Researcher: The target is cytochrome c oxidase assembly factor 6 from Decapoda.

Target sequence: MSFRDKGVRKACWESRDRYWACLDLPDIQRDHCLELRRLYEMACPVHWVKHFDRKRQYMEFKERIHSTPGGVPTGVALSRP

Starting nanobody, numbered sequentially along the chain: EVQLVESGGGLVQPGGSLTLSCAASGSIFGLPVLAWYRQAPGKKRELVAGILGKDFLLYADSVKGRFTISRDNAKNSVYLQMNSLRAEDTAVYYCAVPPSPGGATFHWGQGTLVTVSS

Here is the predicted structure of the unmutated complex.
């Protein structure tokens, strides 16, 4: 399996995007997105799953900062980019 | 900024059908998720159906096989076809789109009431 293959990359990115879209749903319950998580882990190489998970945590942290008075990243211990 | 207006709700008998529409003020092409929610009296708002990414369809277990979500990008509209309606489907139905992954704010419509009663 080669991530240089455009078809393989597209499948990985689409599965990531579906999973991220599920996580964005308001009032989403923990298990609603489990099947999409499994599909995402199957479609993407493990190191890319880790990379994208960190990227999402950073994006969520950034959104909190822009929505919060003060707006400055403080190195909150609960998440890292 | 996208504004959303739902329509198509009404009073219907059990076993009946309704089509809900959600008209957007701007393009819905490329949005990461398009969703229908509902809120019954005295209950928390719940997901009914979603289009995730380009074309992946997600349904609550309670509506699978009875409801179909779809979209028309040319009309900037999202639809919910509801068949085999039951009394427990009575709720205000809302269209919703999130602006981004992990985003802070969803755009919600004003809702359309569906009443399923004999």
């Amino acid at each position: 399996m080669s991530f240089r293959d455009k078809g393989v990359r597209k499948a990985c990115w689409e599965s990531r995007d579906r999973y991220w879209a599920c996580l964005d749903l308001p009032d989403i319950q923990r298990d609603h997105c489990l099947e999409l998580r499994r599909l995402y882990e199957m479609a993407c190489p493990v190191h890319w799953v880790k990379h994208f998970d960190r990227k999402r945590q950073y994006m969520e942290f950034k959104e909190r900062i822009h929505s919060t008075p003060g707006g400055v990243p403080t190195g909150v211990a609960l998440s890292r980019p | 900024e996208v504004q959303l207006v739902e329509s198509g709700g009404g009073l219907v008998q059990p076993g009946g059908s309704l089509t809900l529409s959600c008209a957007a003020s701007g393009s819905i092409f490329g949005l990461p998720v398009l969703a229908w929610y509902r809120q019954a009296p005295g209950k928390k708002r719940e997901l009914v159906a979603g289009i995730l990414g380009k074309d992946f369809l997600l349904y609550a277990d309670s509506v699978k096989g009875r409801f179909t979500i779809s979209r028309d990008n040319a009309k900037n509209s999202v639809y919910l076809q509801m068949n085999s309606l039951r009394a427990e489907d009575t709720a205000v139905y809302y269209c919703a789109v999130p602006p981004s992954p992990g985003g802070a704010t969803f755009h919600w419509g004003q809702g359309t009431l569906v009443t399923v009663s004999s």

Modeller: Every structure, gain, loss and neutral effect here is computed rather than measured.

Researcher: What do Leu52Ile and Ala104Pro do to the binder?

Modeller: Predicted affinity increases, and both are carried forward. In CDR2, Leu52 lies against the target's helical Arg18, Ala21 and Cys22, whereas Ile52 spans Arg18 and Leu36. In CDR3, Pro104 rests on target Glu63, which alanine only grazes. Binder Val33 gains target Ala21, while binder Leu47 and Phe56 lose Leu25 and Arg18, respectively. Isoleucine's branching or proline's stiffness may improve the fit, but their effects cannot be separated.

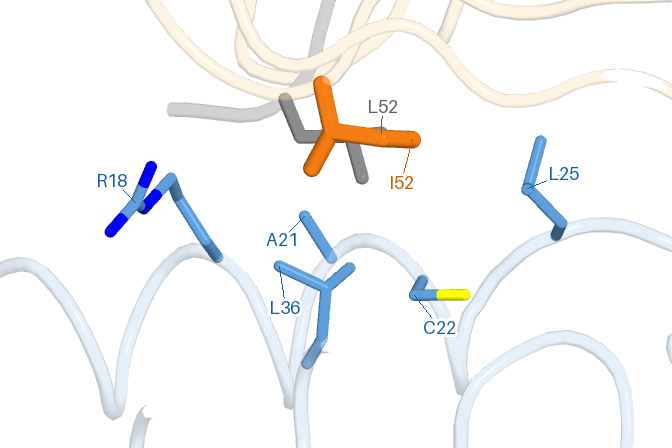
Leu52Ile near target Arg18, Ala21, Cys22 and Leu36, with the old side chain gray, the new one orange and target residues blue. Only one of the repeated predictions is pictured each time, with dashes for its possible hydrogen bonds; the discussion ignores those that don't recur across predictions.

Researcher: What about Ile52Leu, Phe56Glu and Pro104Tyr?

Modeller: This variant is far less likely to bind, by the model, than the best design so far, and has no reliable placement. In CDR2, Phe56 had covered target Glu35 and Leu36. Glutamate might repel the former and cover the latter poorly, though the other mutations also alter interface residues.

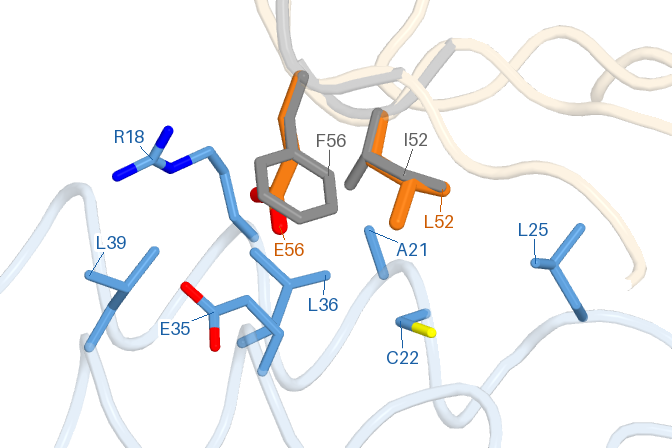
Ile52Leu and Phe56Glu, overlaid on the earlier design's pose, near target Arg18, Glu35 and Leu36.

Researcher: And Phe56Leu with Pro104His?

Modeller: The pair is predicted to weaken binding greatly, leaving the new contacts uncertain. Leucine is hydrophobic but lacks the broad ring that meets target Glu35 and Leu36, and histidine removes proline's backbone constraint beside Glu63. Either could matter.

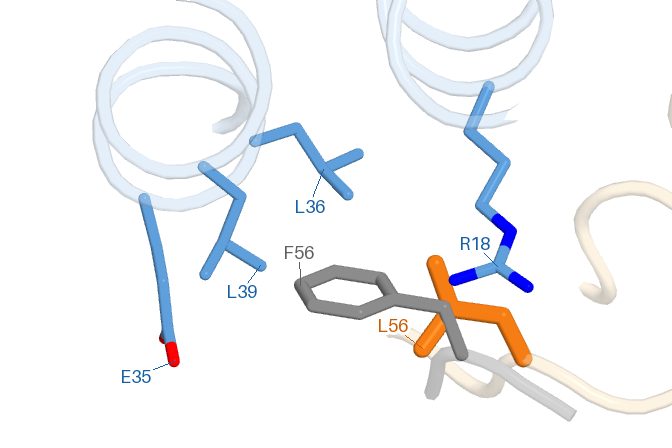
Phe56Leu beside target Arg18, Glu35, Leu36 and Leu39.

Researcher: How do Phe56Val and Phe106Arg fare?

Modeller: Predicted affinity decreases sharply, and no dependable arrangement emerges. Phe106, in CDR3, had lain across target Asp24, Leu25 and Pro26, where a helix gives way to a loop. Arginine may suit that largely nonpolar patch poorly, and valine may be too short to reach target Leu36.

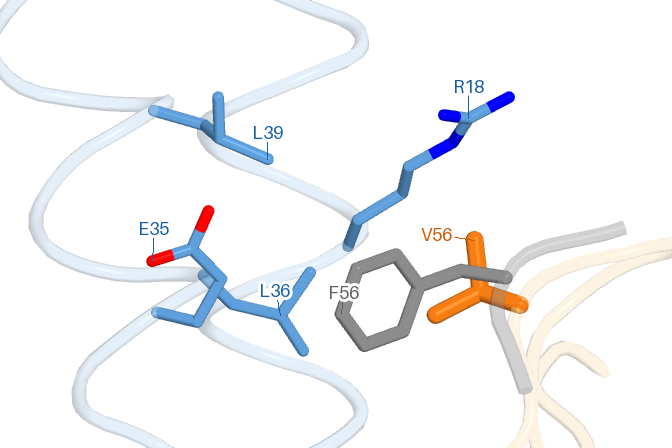
Phe56Val with target Glu35, Leu36 and Leu39.

Researcher: What happens with Pro32Tyr, Leu58Ser and Phe106Ile?

Modeller: This is expected to be a much weaker binder, with its position on the target unresolved. Beforehand, Pro32 in CDR1 skims target Ala21, and Leu58 in CDR2 skims Cys22, Leu25 and His32. Losing nonpolar surface at binder positions 58 and 106 is a possible cause.

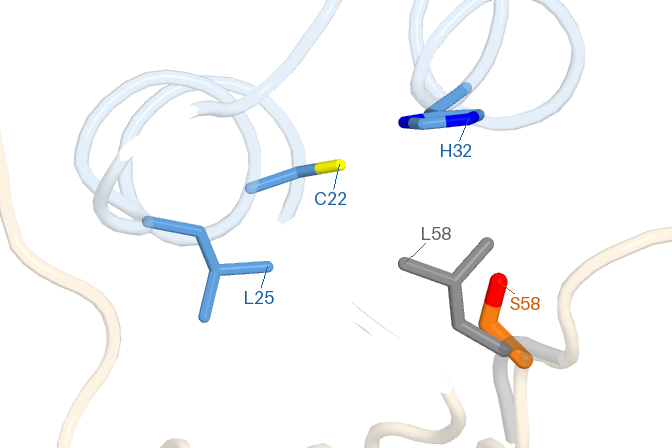
Leu58Ser, superimposed on the earlier design's pose, near target Cys22, Leu25 and His32.

Researcher: What about Phe56Tyr, Pro99Val and Ser100Arg?

Modeller: Together they are predicted to strengthen binding, giving a new best design so far. Tyr56 keeps an aromatic ring against target Glu35 and Leu36, adding a hydroxyl that may suit this partly polar surface. Binder Ile52 gains target Cys22, binder Leu58 settles against His32, and the backbone of binder Gly103 hydrogen-bonds to Asp24. CDR3 positions 99 and 100 make no lasting contact before or after, so any contribution from them is probably indirect.

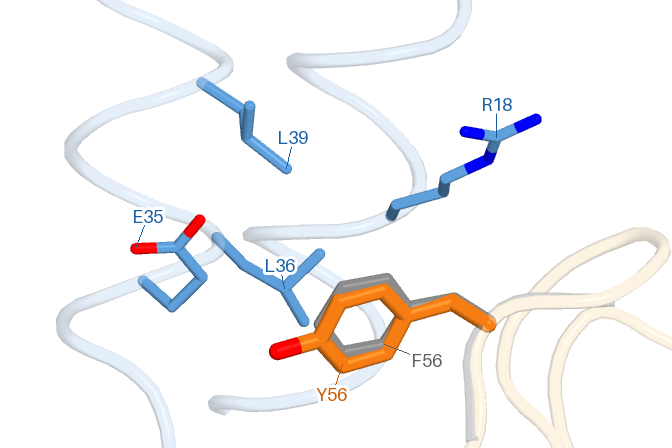
Phe56Tyr beside target Arg18, Glu35, Leu36 and Leu39.

Researcher: From there, what do Tyr56Arg, Arg100Lys and Gly103Ala do?

Modeller: The variant is far inferior by the score. Binder Arg56 keeps target Leu36 but loses Glu35 despite their opposite charges, and position 100 stays out of contact. Ala103 loses the hydrogen bond to target Asp24, perhaps because glycine allows a backbone shape that alanine resists.

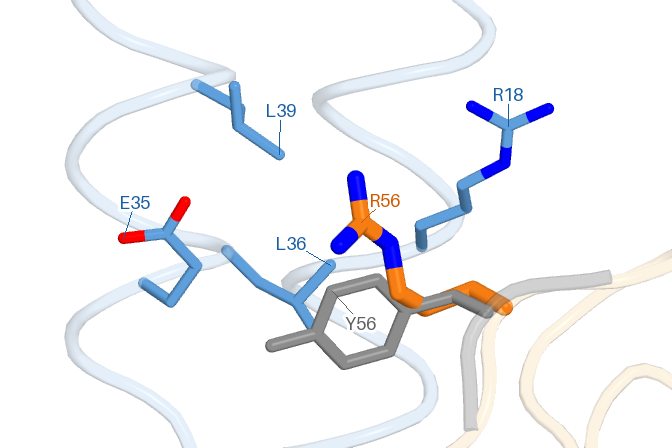
Tyr56Arg with target Glu35, Leu36 and Leu39.

Researcher: And Gly53Asn with Arg100Ser?

Modeller: Predicted affinity decreases. Gly53 in CDR2 only brushes target Arg18, while Asn53 presses against it and forms a backbone hydrogen bond. Position 100 remains unengaged. However, binder Tyr56 trades target Glu35 for Arg18, Ile52 loses target Leu36, and Gly103 loses its bond to target Asp24. The local gain seems to cost the surrounding fit.

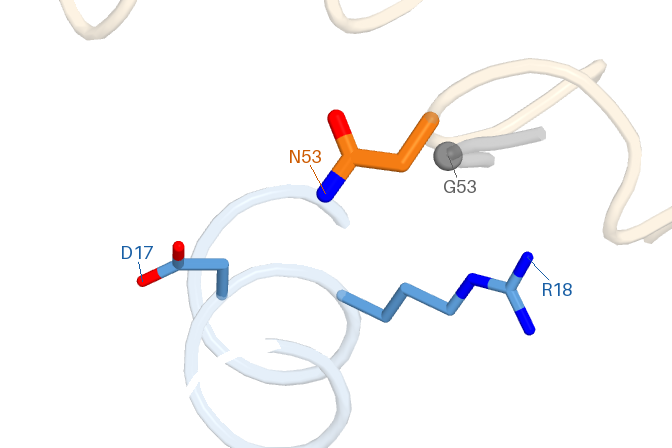
Gly53Asn near target Asp17 and Arg18.

Researcher: How do Ile52Leu and Tyr56Asn compare?

Modeller: They are predicted to weaken binding substantially. Leu52 meets target Ala21 and Cys22, giving up Arg18 and Leu36, and Asn56 meets target Arg18 instead of Glu35 and Leu36. Binder Leu47 regains target Leu25, but Leu58 leaves target His32. Neither mutated residue now covers Leu36, which suggests that burying this hydrophobic side chain matters.

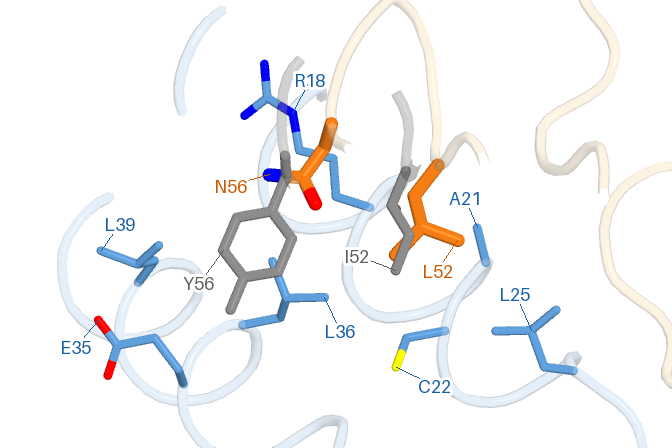
Ile52Leu and Tyr56Asn among target Arg18, Ala21, Cys22, Glu35 and Leu36.

Researcher: What comes of Ile52Pro, Leu58Tyr and Pro104Ala?

Modeller: The result is much less likely to bind, by the model, and its contacts cannot be trusted. Proline could distort CDR2 where isoleucine meets target Arg18, Cys22 and Leu36. Tyrosine might crowd target His32, and alanine might loosen the loop beside Glu63.

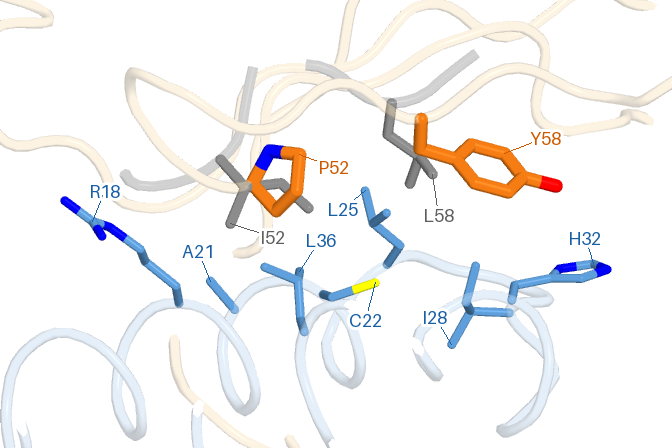
Ile52Pro and Leu58Tyr near target Arg18, Cys22, His32 and Leu36.

Researcher: And Leu58His, Gly102Arg and Phe106Ile?

Modeller: Predicted affinity decreases steeply. His58 hardly reaches target His32, Arg102 loses glycine's faint touch on target Asp24, and Ile106 holds target Pro26 but not Leu25. The binder's Tyr56 contact with Glu35 and Gly103 bond to Asp24 also disappear. Isoleucine may be too compact to replace the ring, though the damage is spread across the interface.

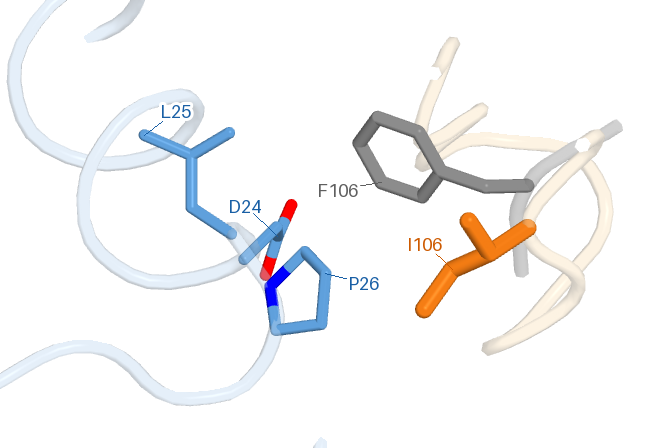
Phe106Ile beside target Asp24, Leu25 and Pro26.

Researcher: What about Pro32Glu, Asp55Lys and Tyr56Arg?

Modeller: This is expected to be a far weaker binder, with no convincing bound arrangement. Asp55 in CDR2 had lightly touched target Arg18, which could repel lysine. Glu32 brings charge near target Ala21, and the ring covering target Glu35 and Leu36 is gone.

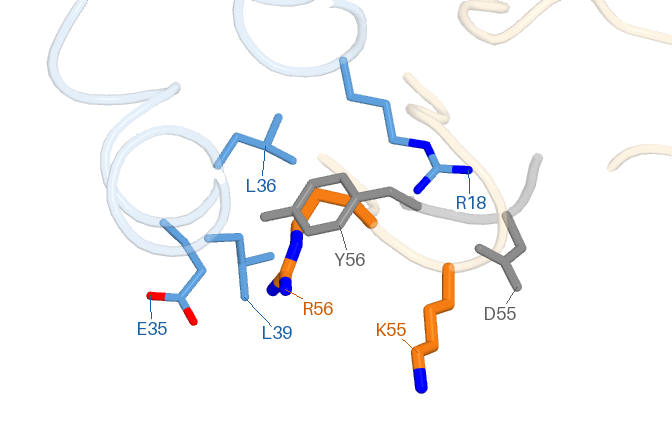
Tyr56Arg and Asp55Lys with target Arg18, Glu35 and Leu36.

Researcher: How do Pro32Ile, Ile52Glu and Thr105Met fare?

Modeller: They make the design far inferior by the score. Yet Ile32 extends over target Asp17, Arg18 and Ala21, and Glu52 forms a salt bridge with target Arg18, plus hydrogen bonds to it and to the Cys22 backbone. Position 52 loses target Leu36, and Met105 in CDR3 loses a glancing contact with target Pro81. The contacts alone do not explain so large a drop. Partly burying a charge may cost more than the new bonds repay.

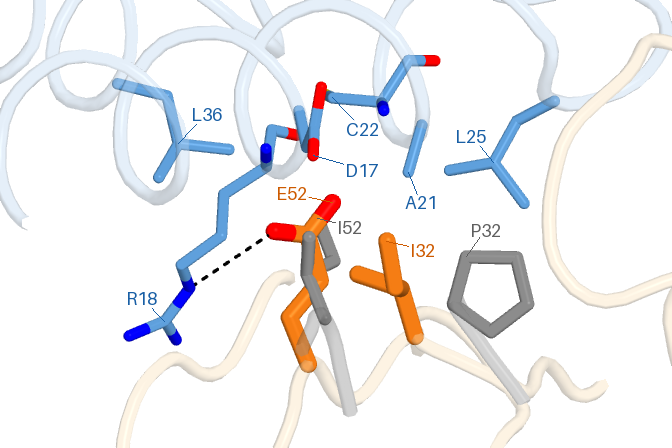
Ile52Glu and Pro32Ile among target Asp17, Arg18, Ala21, Cys22 and Leu36.

Researcher: What happens with Pro32Tyr and Pro104Arg?

Modeller: Predicted affinity is about unchanged, and neither is kept. Tyr32 spreads onto target Asp17, Arg18 and Ala21. Arg104 reaches target Asp24 and forms a salt bridge with Glu63, but sits near the target's own positive Arg56. Binder Val33, Ile52 and Leu58 lose target Leu25, Leu36 and His32, respectively, so gains and losses plausibly cancel.

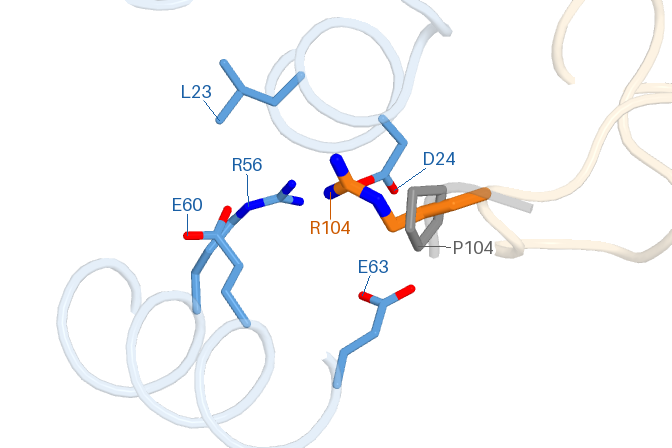
Pro104Arg near target Asp24, Arg56 and Glu63.

Researcher: And Pro32Ser, Tyr56Lys and Pro104Leu?

Modeller: These are predicted to weaken binding severely. Ser32 still just grazes target Ala21, Lys56 forms a salt bridge with target Glu35 while retaining Leu36, and Leu104 touches target Asp24 as well as Glu63. Binder Leu58 loses target His32, and Gly103 loses its hydrogen bond. In this combination, a charge pair seems a poor substitute for the aromatic ring.

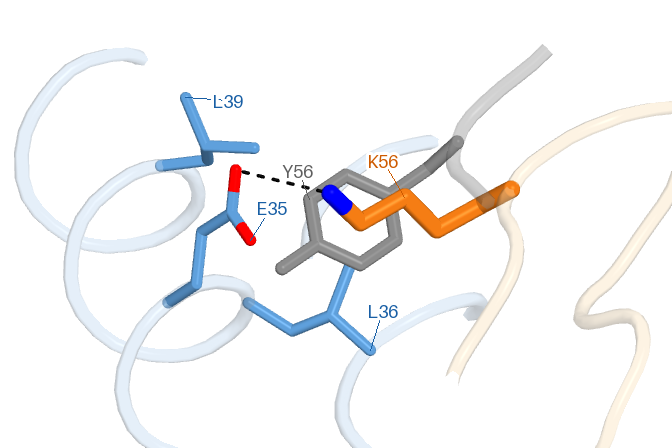
Tyr56Lys beside target Glu35, Leu36 and Leu39.

Researcher: What do Phe29Ser, Leu31Ile and Thr105Ile do?

Modeller: The variant is roughly equal by the score, so the best design so far stands. CDR1 positions 29 and 31 have no persistent contact in either form, which may explain their tolerance. Position 105 merely swaps a light touch on target Pro81 for one on Glu63.

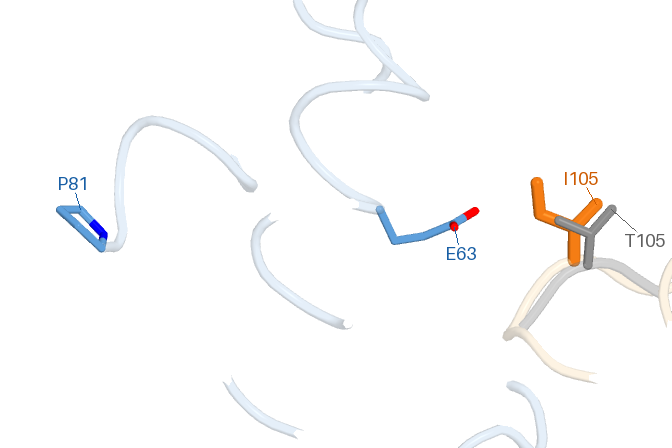
Thr105Ile with target Glu63 and Pro81.

Researcher: What about Leu58Ile, Thr105Ser and Phe106Leu?

Modeller: Predicted affinity decreases greatly. Ile58 only skims target Cys22, Leu25, Ile28 and His32, where leucine rested firmly on His32. Ser105 leaves target Pro81, and Leu106 keeps target Pro26 but loses Leu25. The binder's framework Trp108 also comes off Pro26, and the Gly103 hydrogen bond is lost. These mutations are chemically mild, which suggests that exact shape matters here.

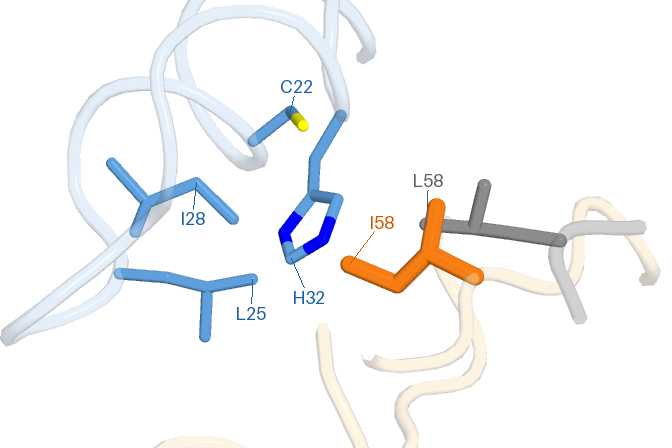
Leu58Ile near target Cys22, Leu25, Ile28 and His32.

Researcher: Which design is best overall?

Modeller: The one carrying Leu52Ile, Phe56Tyr, Pro99Val, Ser100Arg and Ala104Pro. It is expected to be a much stronger binder than the start, with moderate confidence in its modelled interface.

Its sequence is: EVQLVESGGGLVQPGGSLTLSCAASGSIFGLPVLAWYRQAPGKKRELVAGIIGKDYLLYADSVKGRFTISRDNAKNSVYLQMNSLRAEDTAVYYCAVPVRPGGPTFHWGQGTLVTVSS

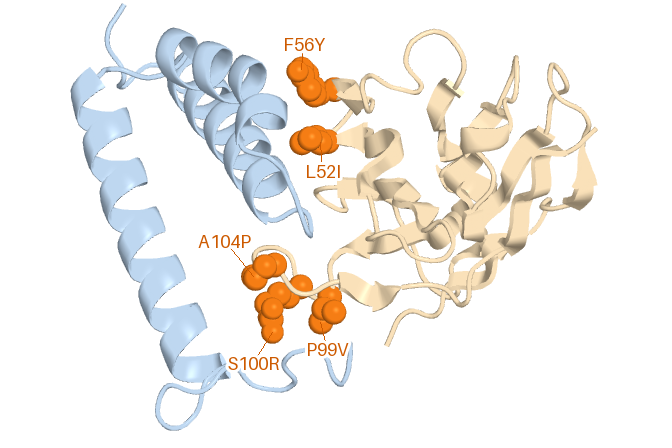
The final complex, with the target pale blue, the binder pale orange and side chains that differ from the start as orange spheres.

Researcher: What does this target want from a binder?

Modeller: The predictions favor close, largely nonpolar packing, although the mutations come in groups and individual preferences remain inferences. Against the target's helices, they favor branched, hydrophobic Ile52 on Arg18, Cys22 and Leu36, an aromatic residue at binder position 56 on Glu35 and Leu36, and binder Leu58 on His32.

Around the target's Leu25 and Pro26, they favor the binder's Val33 and aromatic Tyr37, Phe106 and Trp108. Framework Tyr37 also hydrogen-bonds to the Pro26 backbone, and framework Arg45 pairs with target Asp27. In CDR3, Gly103 offers its backbone to target Asp24 and Pro104 meets target Glu63, with arginine at 104 tolerated alongside Tyr32.

The predictions argue against losing the rings at binder positions 56 and 106, placing glutamate or proline at 52, reshaping Leu58, or adding a salt bridge at the expense of existing packing.